Our target was a DUF1617 family protein from Lactobacillales, or possibly one domain of it.

Its sequence: MTQITIETKQKMIYFYQLISAVKARGRQSRAITKFGKLLTEKLGELQEDEKELIARFFEVTEDGNAKKDDEGNLVLLDDAILEDYDAEWDDLHAESVVIDLTEYHPYLTHLISGLLDWNQELSGADAVIYDELLDQLEEIGTEDAE

The starting minibinder, 71 residues long: GFYKLNFKSKEELEEFVKEFLKELKKEGFGKLSAKAELLLFVQRYFGVSPESKEVDEIFEKVYKELEEEEQ

Backbone model:
């Protein structure tokens, strides 16, 4: 089974920012765009989970967004405990995410080559994020060759 | 946790973002990771969608200013 397991949803957000910045052409561009779409789908799920979490601790508008007081701060519900919100927020973003790549598999080599051909100088944490994503993708490619 | 932030103008928000990004740059964050951290922070403490165009515009403006100040 072809899949990628991203260790935390926080790291998925980093991978999404990286993928969104990559510039490529042709088959590489298509692969990058399609992978970004898979990430966007998972980000949408995370955003819904975040909204549900916020609504359990804070006042929300009719459209589900957090209300703000006159000072711009979220308005805590009467029985809500901020430390519990912080803990649940951290737990949510520490959850892993699994993306099924079965239908995506034909694009995998083009994604990897697109990342390798991307001529962008990366520094600090961005370089680490790039290296981690590339390592995971290359590991998946190696497993499929067996 | 920490959620108490007060902005009375766009200029105050931009100054907050500027100080936030300065600190991340000292810690070794690049542009992509710094943006990710800003989006996480504003969603956690302001309930602002990470797809907000306003946050994107402020990030790009402030990050460019910081790069120019370092040259």
């Amino acid at each position: 089974m072809t899949q990628i397991t991203i260790e935390t949803k926080q790291k998925m957000i980093y991978f999404y920012q990286l993928i969104s910045a990559v510039k490529a052409r042709g088959r590489q561009s298509r692969a990058i765009t399609k992978f970004g779409k898979l990430l966007t789908e998972k980000l949408g799920e995370l955003q819904e989970d975040e909204k549900e979490l916020i609504a359990r601790f804070f006042e929300v508008t009719e459209d589900g967004n957090a209300k703000k007081d006159d000072e711009g701060n979220l308005v805590l519900l009467d029985d809500a405990i901020l430390e519990d919100y912080d803990a649940e927020w951290d737990d949510l973003h520490a959850e892993s995410v699994v993306i099924d790549l079965t239908e995506y598999h034909p694009y995998l080599t083009h994604l990897i080559s697109g990342l390798l051909d991307w001529n962008q100088e990366l520094s600090g944490a961005d370089a680490v994020i790039y290296d981690e994503l590339l390592d995971q993708l290359e590991e998946i490619g190696t497993e499929d060759a067996e | 946790g920490f959620y108490k932030l007060n902005f009375k103008s766009k200029e105050e928000l931009e100054e907050f973002v500027k100080e936030f990004l300065k600190e991340l740059k000292k810690e070794g964050f690049g542009k992509l990771s710094a943006k990710a951290e800003l989006l996480l922070f504003v969603q956690r403490y302001f309930g602002v969608s990470p797809e907000s165009k306003e946050v994107d515009e402020i990030f790009e403006k402030v990050y460019k200013e910081l790069e120019e100040e370092e040259q």

The site was a largely helical surface, including the target's Tyr14, Trp89 and Asp126, with loops at its edges. The binder met it mainly through its second helix. Every structure and outcome here was predicted by a model, and nothing was measured in an assay. Each design was built on the best so far, which we'll call the template.

We began with two loop mutations in the binder, Phe2→Leu and Asn6→Asp. Phe2 had grazed the target's Asp86, and Asn6 had rested against Glu71. This design matched the template in predicted binding. Leu2 and Asp6 only brushed the target's Asn65 and Lys68, respectively, suggesting that the old contacts mattered little. The template stayed.

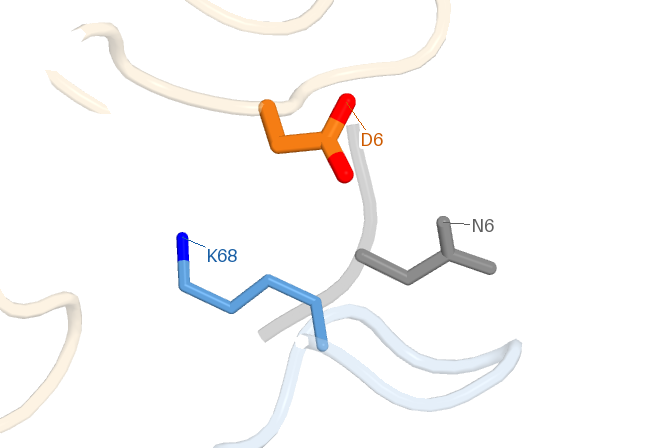
Asn6→Asp near the target's Lys68, with the old binder laid onto the new pose, the old side chain gray, the new one orange and target residues blue. The close-ups each come from a single predicted structure, whose polar contacts are dashed; the text follows the consensus of the predictions, so the two can differ.

Next came Lys4→Glu and Arg44→Phe. Loop residue Lys4 had skimmed the target's Asn73, while Arg44, on the second helix, had formed salt bridges with Asp86 and Asp90. We'd expect weaker binding than the template's from this variant. Glu4 made no steady contact, and Phe44 lay against Tyr85, Asp86 and Trp89. A ring cannot pair with acids, so the lost salt bridges were the likelier cause.

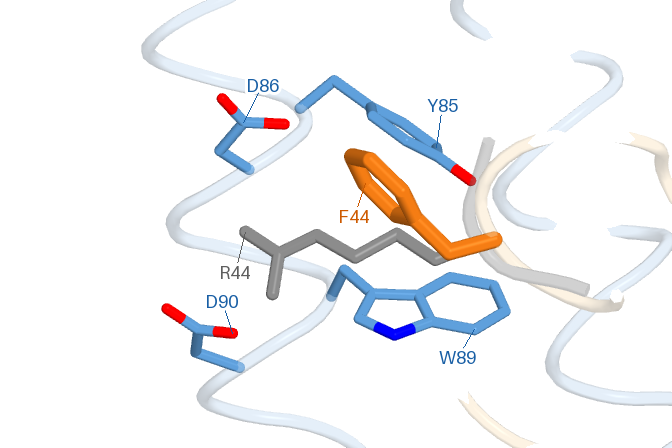
Arg44→Phe with the target's Tyr85, Asp86, Trp89 and Asp90.

Phe29→Gln and Glu37→Gly changed a loop residue near the target's Tyr14 and Ala125, and a helix residue hydrogen-bonded to Gln10 and Tyr14. Together they were a predicted setback. Gly37 had no side chain to make those bonds, and the binder's Gly28 lost its backbone bond to Ala125. Either loss could have contributed.

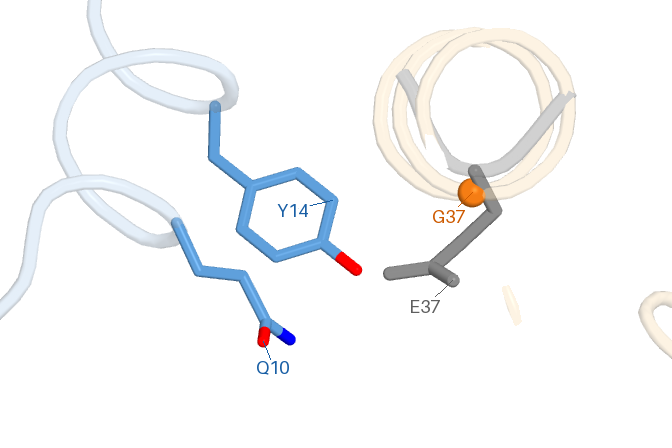
Glu37→Gly with the target's Gln10 and Tyr14.

Lys31→Ala with Glu37→Thr revisited that position and also changed a helix residue whose backbone bonded to the target's Asp126. This was likely a poorer binder than the template. Ala31 kept the backbone bond, but Thr37 merely grazed Tyr14. Like glycine, threonine was presumably too short to replace glutamate.

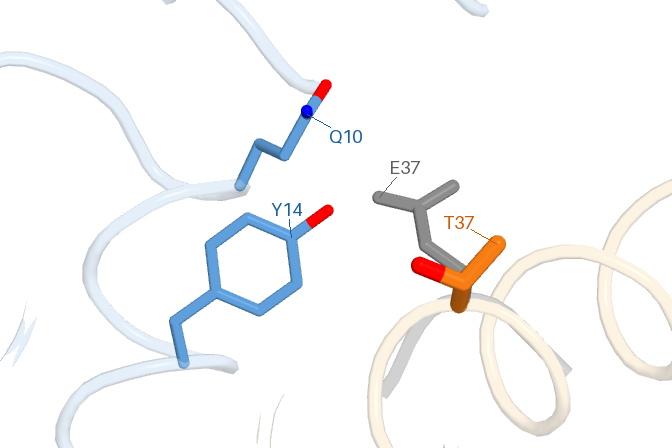
Glu37→Thr with the target's Gln10 and Tyr14.

Further along the helix were Leu39→Thr and Leu40→Ile. Leu39 had brushed the target's Gln17, and Leu40 had sat against Gln10 and Ile13. Carrying both, the binder was predicted to bind like the template, which we kept. Thr39 remained marginal, and Ile40 retained Ile13, apparently enough hydrophobic contact here.

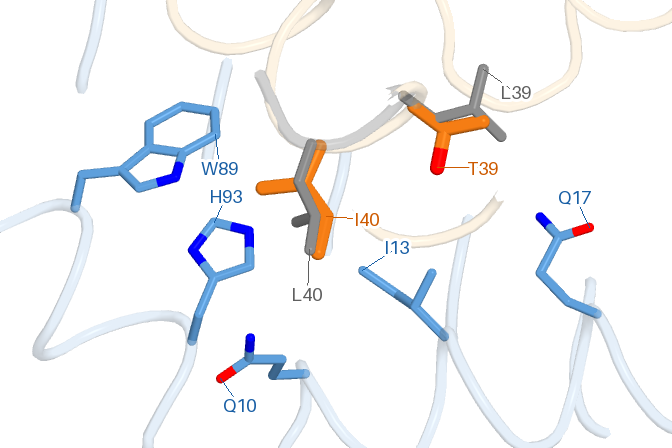
Leu40→Ile and Leu39→Thr with the target's Gln10, Ile13, Gln17, Trp89 and His93.

Then came Tyr3→Phe and Ala36→Met. Tyr3, in a loop, had leaned on the target's Leu74 and Leu82, and Ala36, in the helix, on Tyr14. The computed consequence was greatly weakened binding. The binder could no longer be placed reliably. Methionine may have been too large for the space beside Tyr14, though the missing Tyr3 hydroxyl could also have mattered.

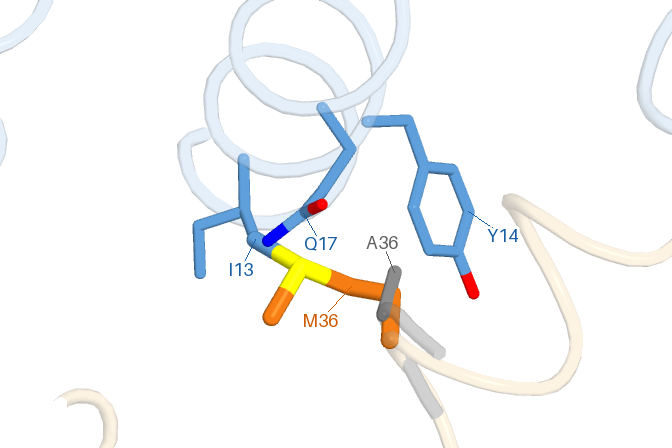
Ala36→Met with the target's Ile13, Tyr14 and Gln17.

Gly28→Val and Lys35→Gln altered the loop residue bonded to the target's Ala125 backbone and a helix residue just reaching Gln17. This design underperformed the template in modelled binding. Val28 kept the bond and Gln35 settled against Gln17, while the binder's Leu40 left Gln10. These contacts gave no clear explanation.

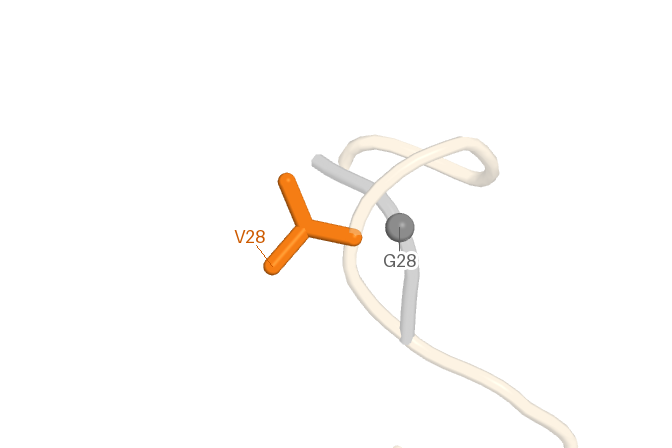
Gly28→Val, with no target residue close enough to be drawn.

Asn6→Gln and Pro50→Lys replaced loop residues resting on the target's Glu71 and Gln47, respectively. We'd expect binding on par with the template's, so the template stayed. Gln6 only skimmed Glu71, and Lys50 only Asn65. Both original contacts seemed dispensable.

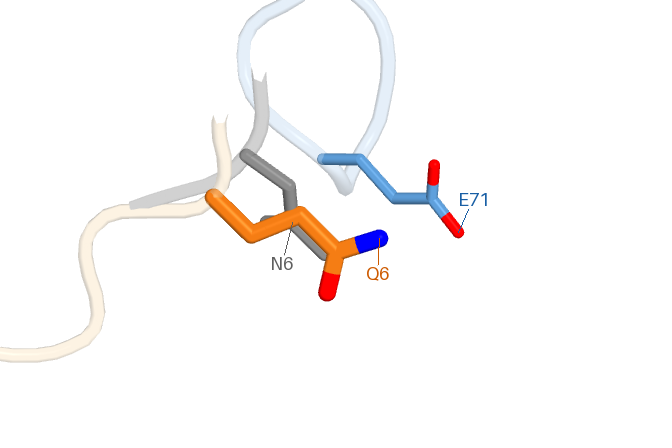
Asn6→Gln with the target's Glu71.

Ala36→Ser and Tyr45→Gly were both in the helix, where Ala36 had met the target's Tyr14 and Tyr45 had lightly touched Leu74 and Asp86. The pair was a setback for predicted binding. Ser36 still met Tyr14, and Gly45 grazed only Leu74. Burying a hydroxyl, or trading a large side chain for flexible glycine, might have been the cost.

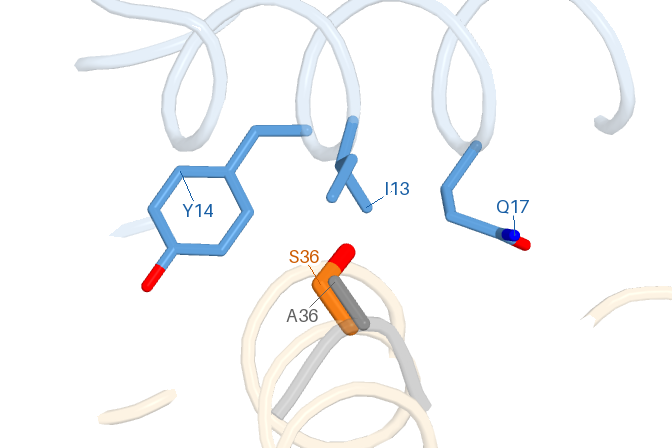
Ala36→Ser with the target's Ile13, Tyr14 and Gln17.

Leu32→Asp came with Ala36→Leu. Leu32, at the start of the helix, had nestled against the target's Leu18, Ala21 and Asp126, and Ala36 against Tyr14. This was likely a far poorer binder, and no trustworthy pose emerged. Aspartate would put a negative charge beside hydrophobic residues and another acid, while leucine might crowd Tyr14. Either could have been enough.

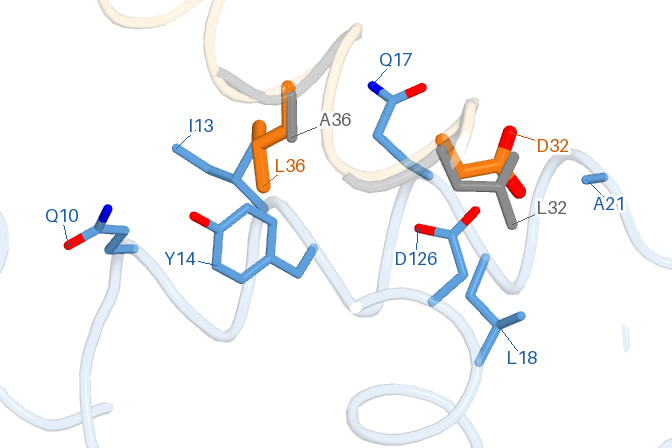
Leu32→Asp and Ala36→Leu laid onto the template's pose, with target residues including Tyr14, Leu18, Ala21 and Asp126.

With Leu5→Val and Lys35→Glu, we changed a loop residue whose backbone bonded to the target's Asn73, and the lysine near Gln17. The binder was predicted to bind worse than the template. Val5 lost the bond, Glu35 only brushed Gln17, and the binder's Leu40 again left Gln10. Both designs replacing Lys35 had fared worse, hinting that lysine was useful, though neither isolated it.

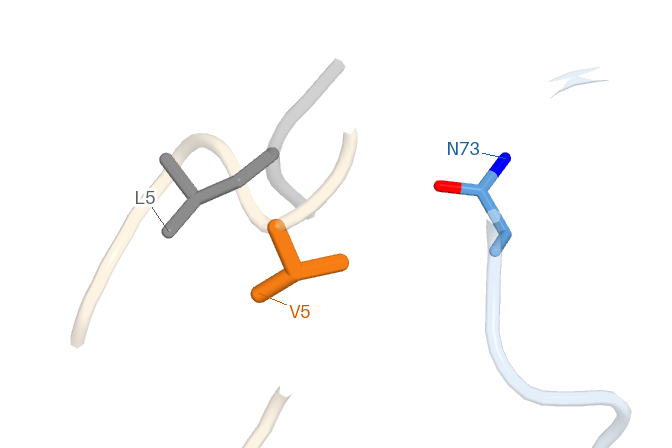
Leu5→Val with the target's Asn73.

Lys4→Ala and Leu32→Phe changed the lysine skimming the target's Asn73 and the leucine against Leu18, Ala21 and Asp126. The computed consequence was strengthened binding. Ala4 had no steady contact, whereas Phe32 kept leucine's partners and reached Trp118, Gln120 and Leu122. The larger ring probably filled this mostly hydrophobic pocket better, although it was not tested alone. This design became the template.

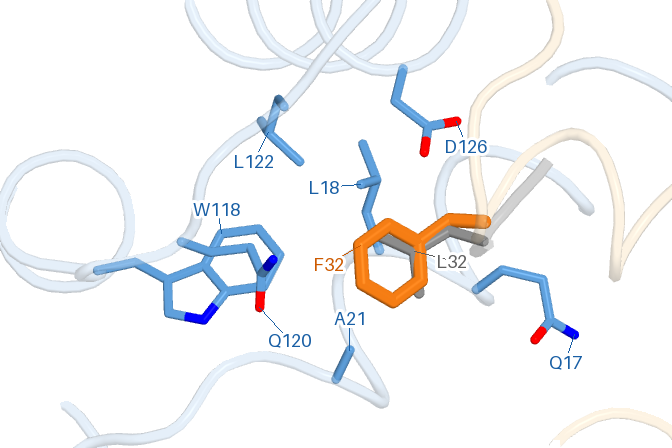
Leu32→Phe with target residues including Leu18, Ala21, Trp118, Gln120, Leu122 and Asp126.

On that template came Ala36→Gly and Gln43→Arg. Ala36 had pressed against the target's Tyr14, and Gln43, also in the helix, had hydrogen-bonded to Glu50 and touched Trp89. This design outperformed the template in predicted binding. Arg43 formed a salt bridge with Glu50, and Gly36 lay lightly against Ile13, Tyr14 and Gln17. The charge pair, relief of crowding, or both may have helped. We carried both mutations forward.

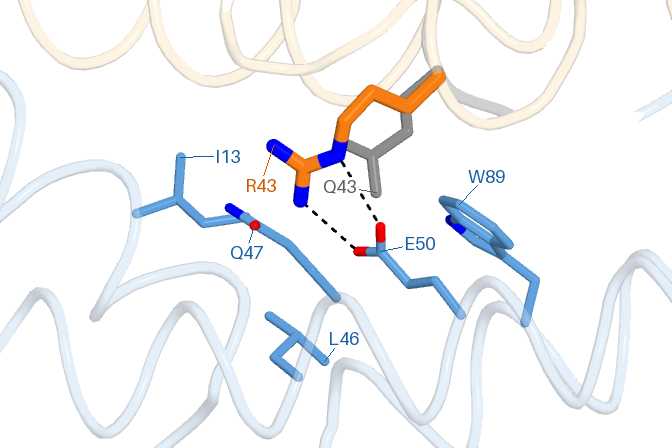
Gln43→Arg with the target's Ile13, Leu46, Gln47, Glu50 and Trp89.

Next were Phe29→Pro and Phe46→Leu. Phe29 had grazed the target's Tyr14 and Ala125, and Phe46, in the helix, had made a backbone bond to Lys68. We'd expect much weaker binding than the template's. Leu46 kept its bond, and Pro29 gained backbone bonds to Ala125 and Asp126. But the binder's Gly28 lost its bond to Ala125, and Ser33 left Tyr14. Rigid proline may have reshaped the loop leading into the helix.

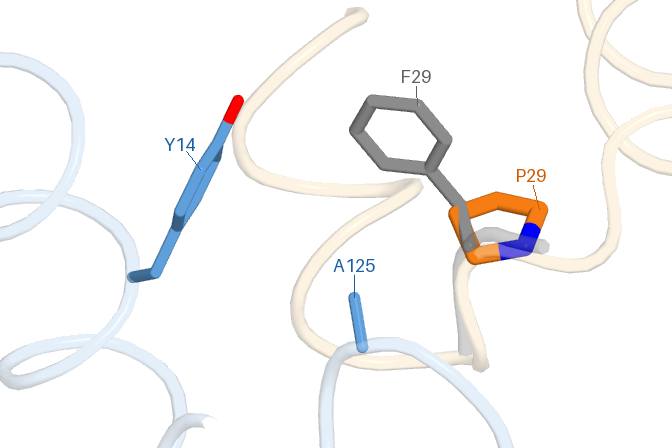
Phe29→Pro with the target's Tyr14 and Ala125.

Leu5→Phe and Gly28→Ala involved a loop residue by now without steady contact and the glycine bonded to the target's Ala125. They were a neutral change for predicted binding and were not kept. Ala28 preserved the bond, and Phe5 reached Lys68. The binder's Arg43 gained Trp89 while Pro50 lost Gln47, so small gains and losses may have cancelled.

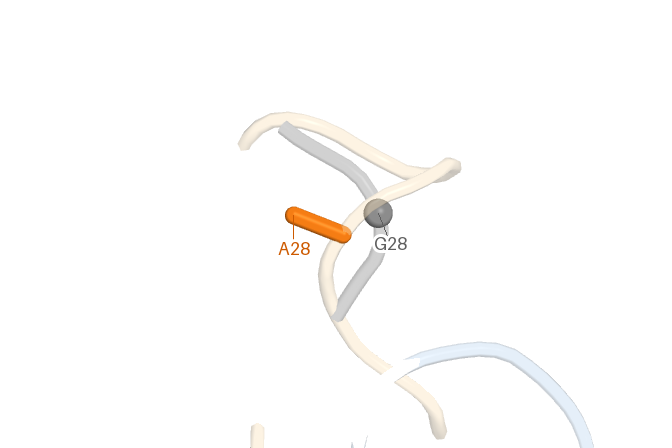
Gly28→Ala, with no target residue close enough to be drawn.

Ser33→Thr and Phe46→Tyr were both helix mutations. Ser33 had touched the target's Tyr14 and hydrogen-bonded to Asp126 through backbone and side chain, while Phe46 had bonded to Lys68. This binder was likely on par with the template, which stayed. Thr33 kept both bonds and added contact with Ala125 and Ile129, and Tyr46 lay against Lys68 without the backbone bond. Retaining the hydroxyl at position 33 probably preserved what mattered there.

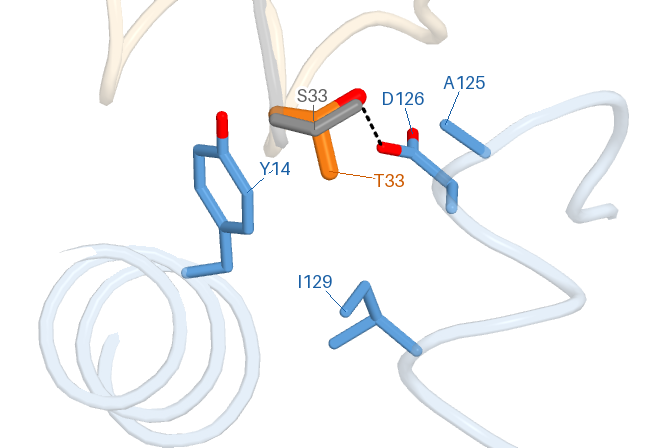
Ser33→Thr with the target's Tyr14, Ala125, Asp126 and Ile129.

The best design overall therefore carried Lys4→Ala, Leu32→Phe, Ala36→Gly and Gln43→Arg. It had a confidently modelled interface and was predicted to bind better than the starting binder.

Its sequence: GFYALNFKSKEELEEFVKEFLKELKKEGFGKFSAKGELLLFVRRYFGVSPESKEVDEIFEKVYKELEEEEQ

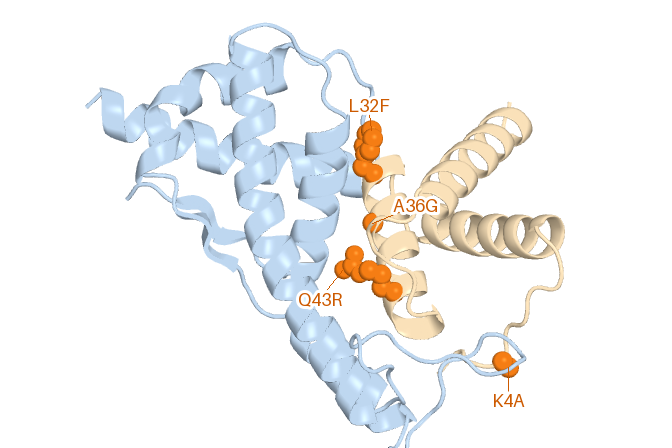
The whole final complex, with the target pale blue, the binder pale orange and side chains that differ from the start as orange spheres.

So what did this target want? Mutations always came in pairs, so these preferences are inferences. The predictions favored a binder helix with an aromatic ring at position 32, in the pocket lined by the target's Leu18, Ala21, Trp118 and Leu122. They favored serine or threonine at 33 for Asp126, glycine or alanine at 36 beside Tyr14, and glutamate at 37 for Gln10 and Tyr14. Further along, they favored lysine at 35, leucine or isoleucine at 40 against Ile13, and arginines at 43 and 44, the first facing Glu50 and the second Asp86 and Asp90.

Binder positions 2, 6 and 50 appeared tolerant. The predictions argued against an acid at 32, bulk at 36, a short side chain at 37, removing the charge at 44, and proline at 29, where the preceding residue's backbone meets the target's Ala125.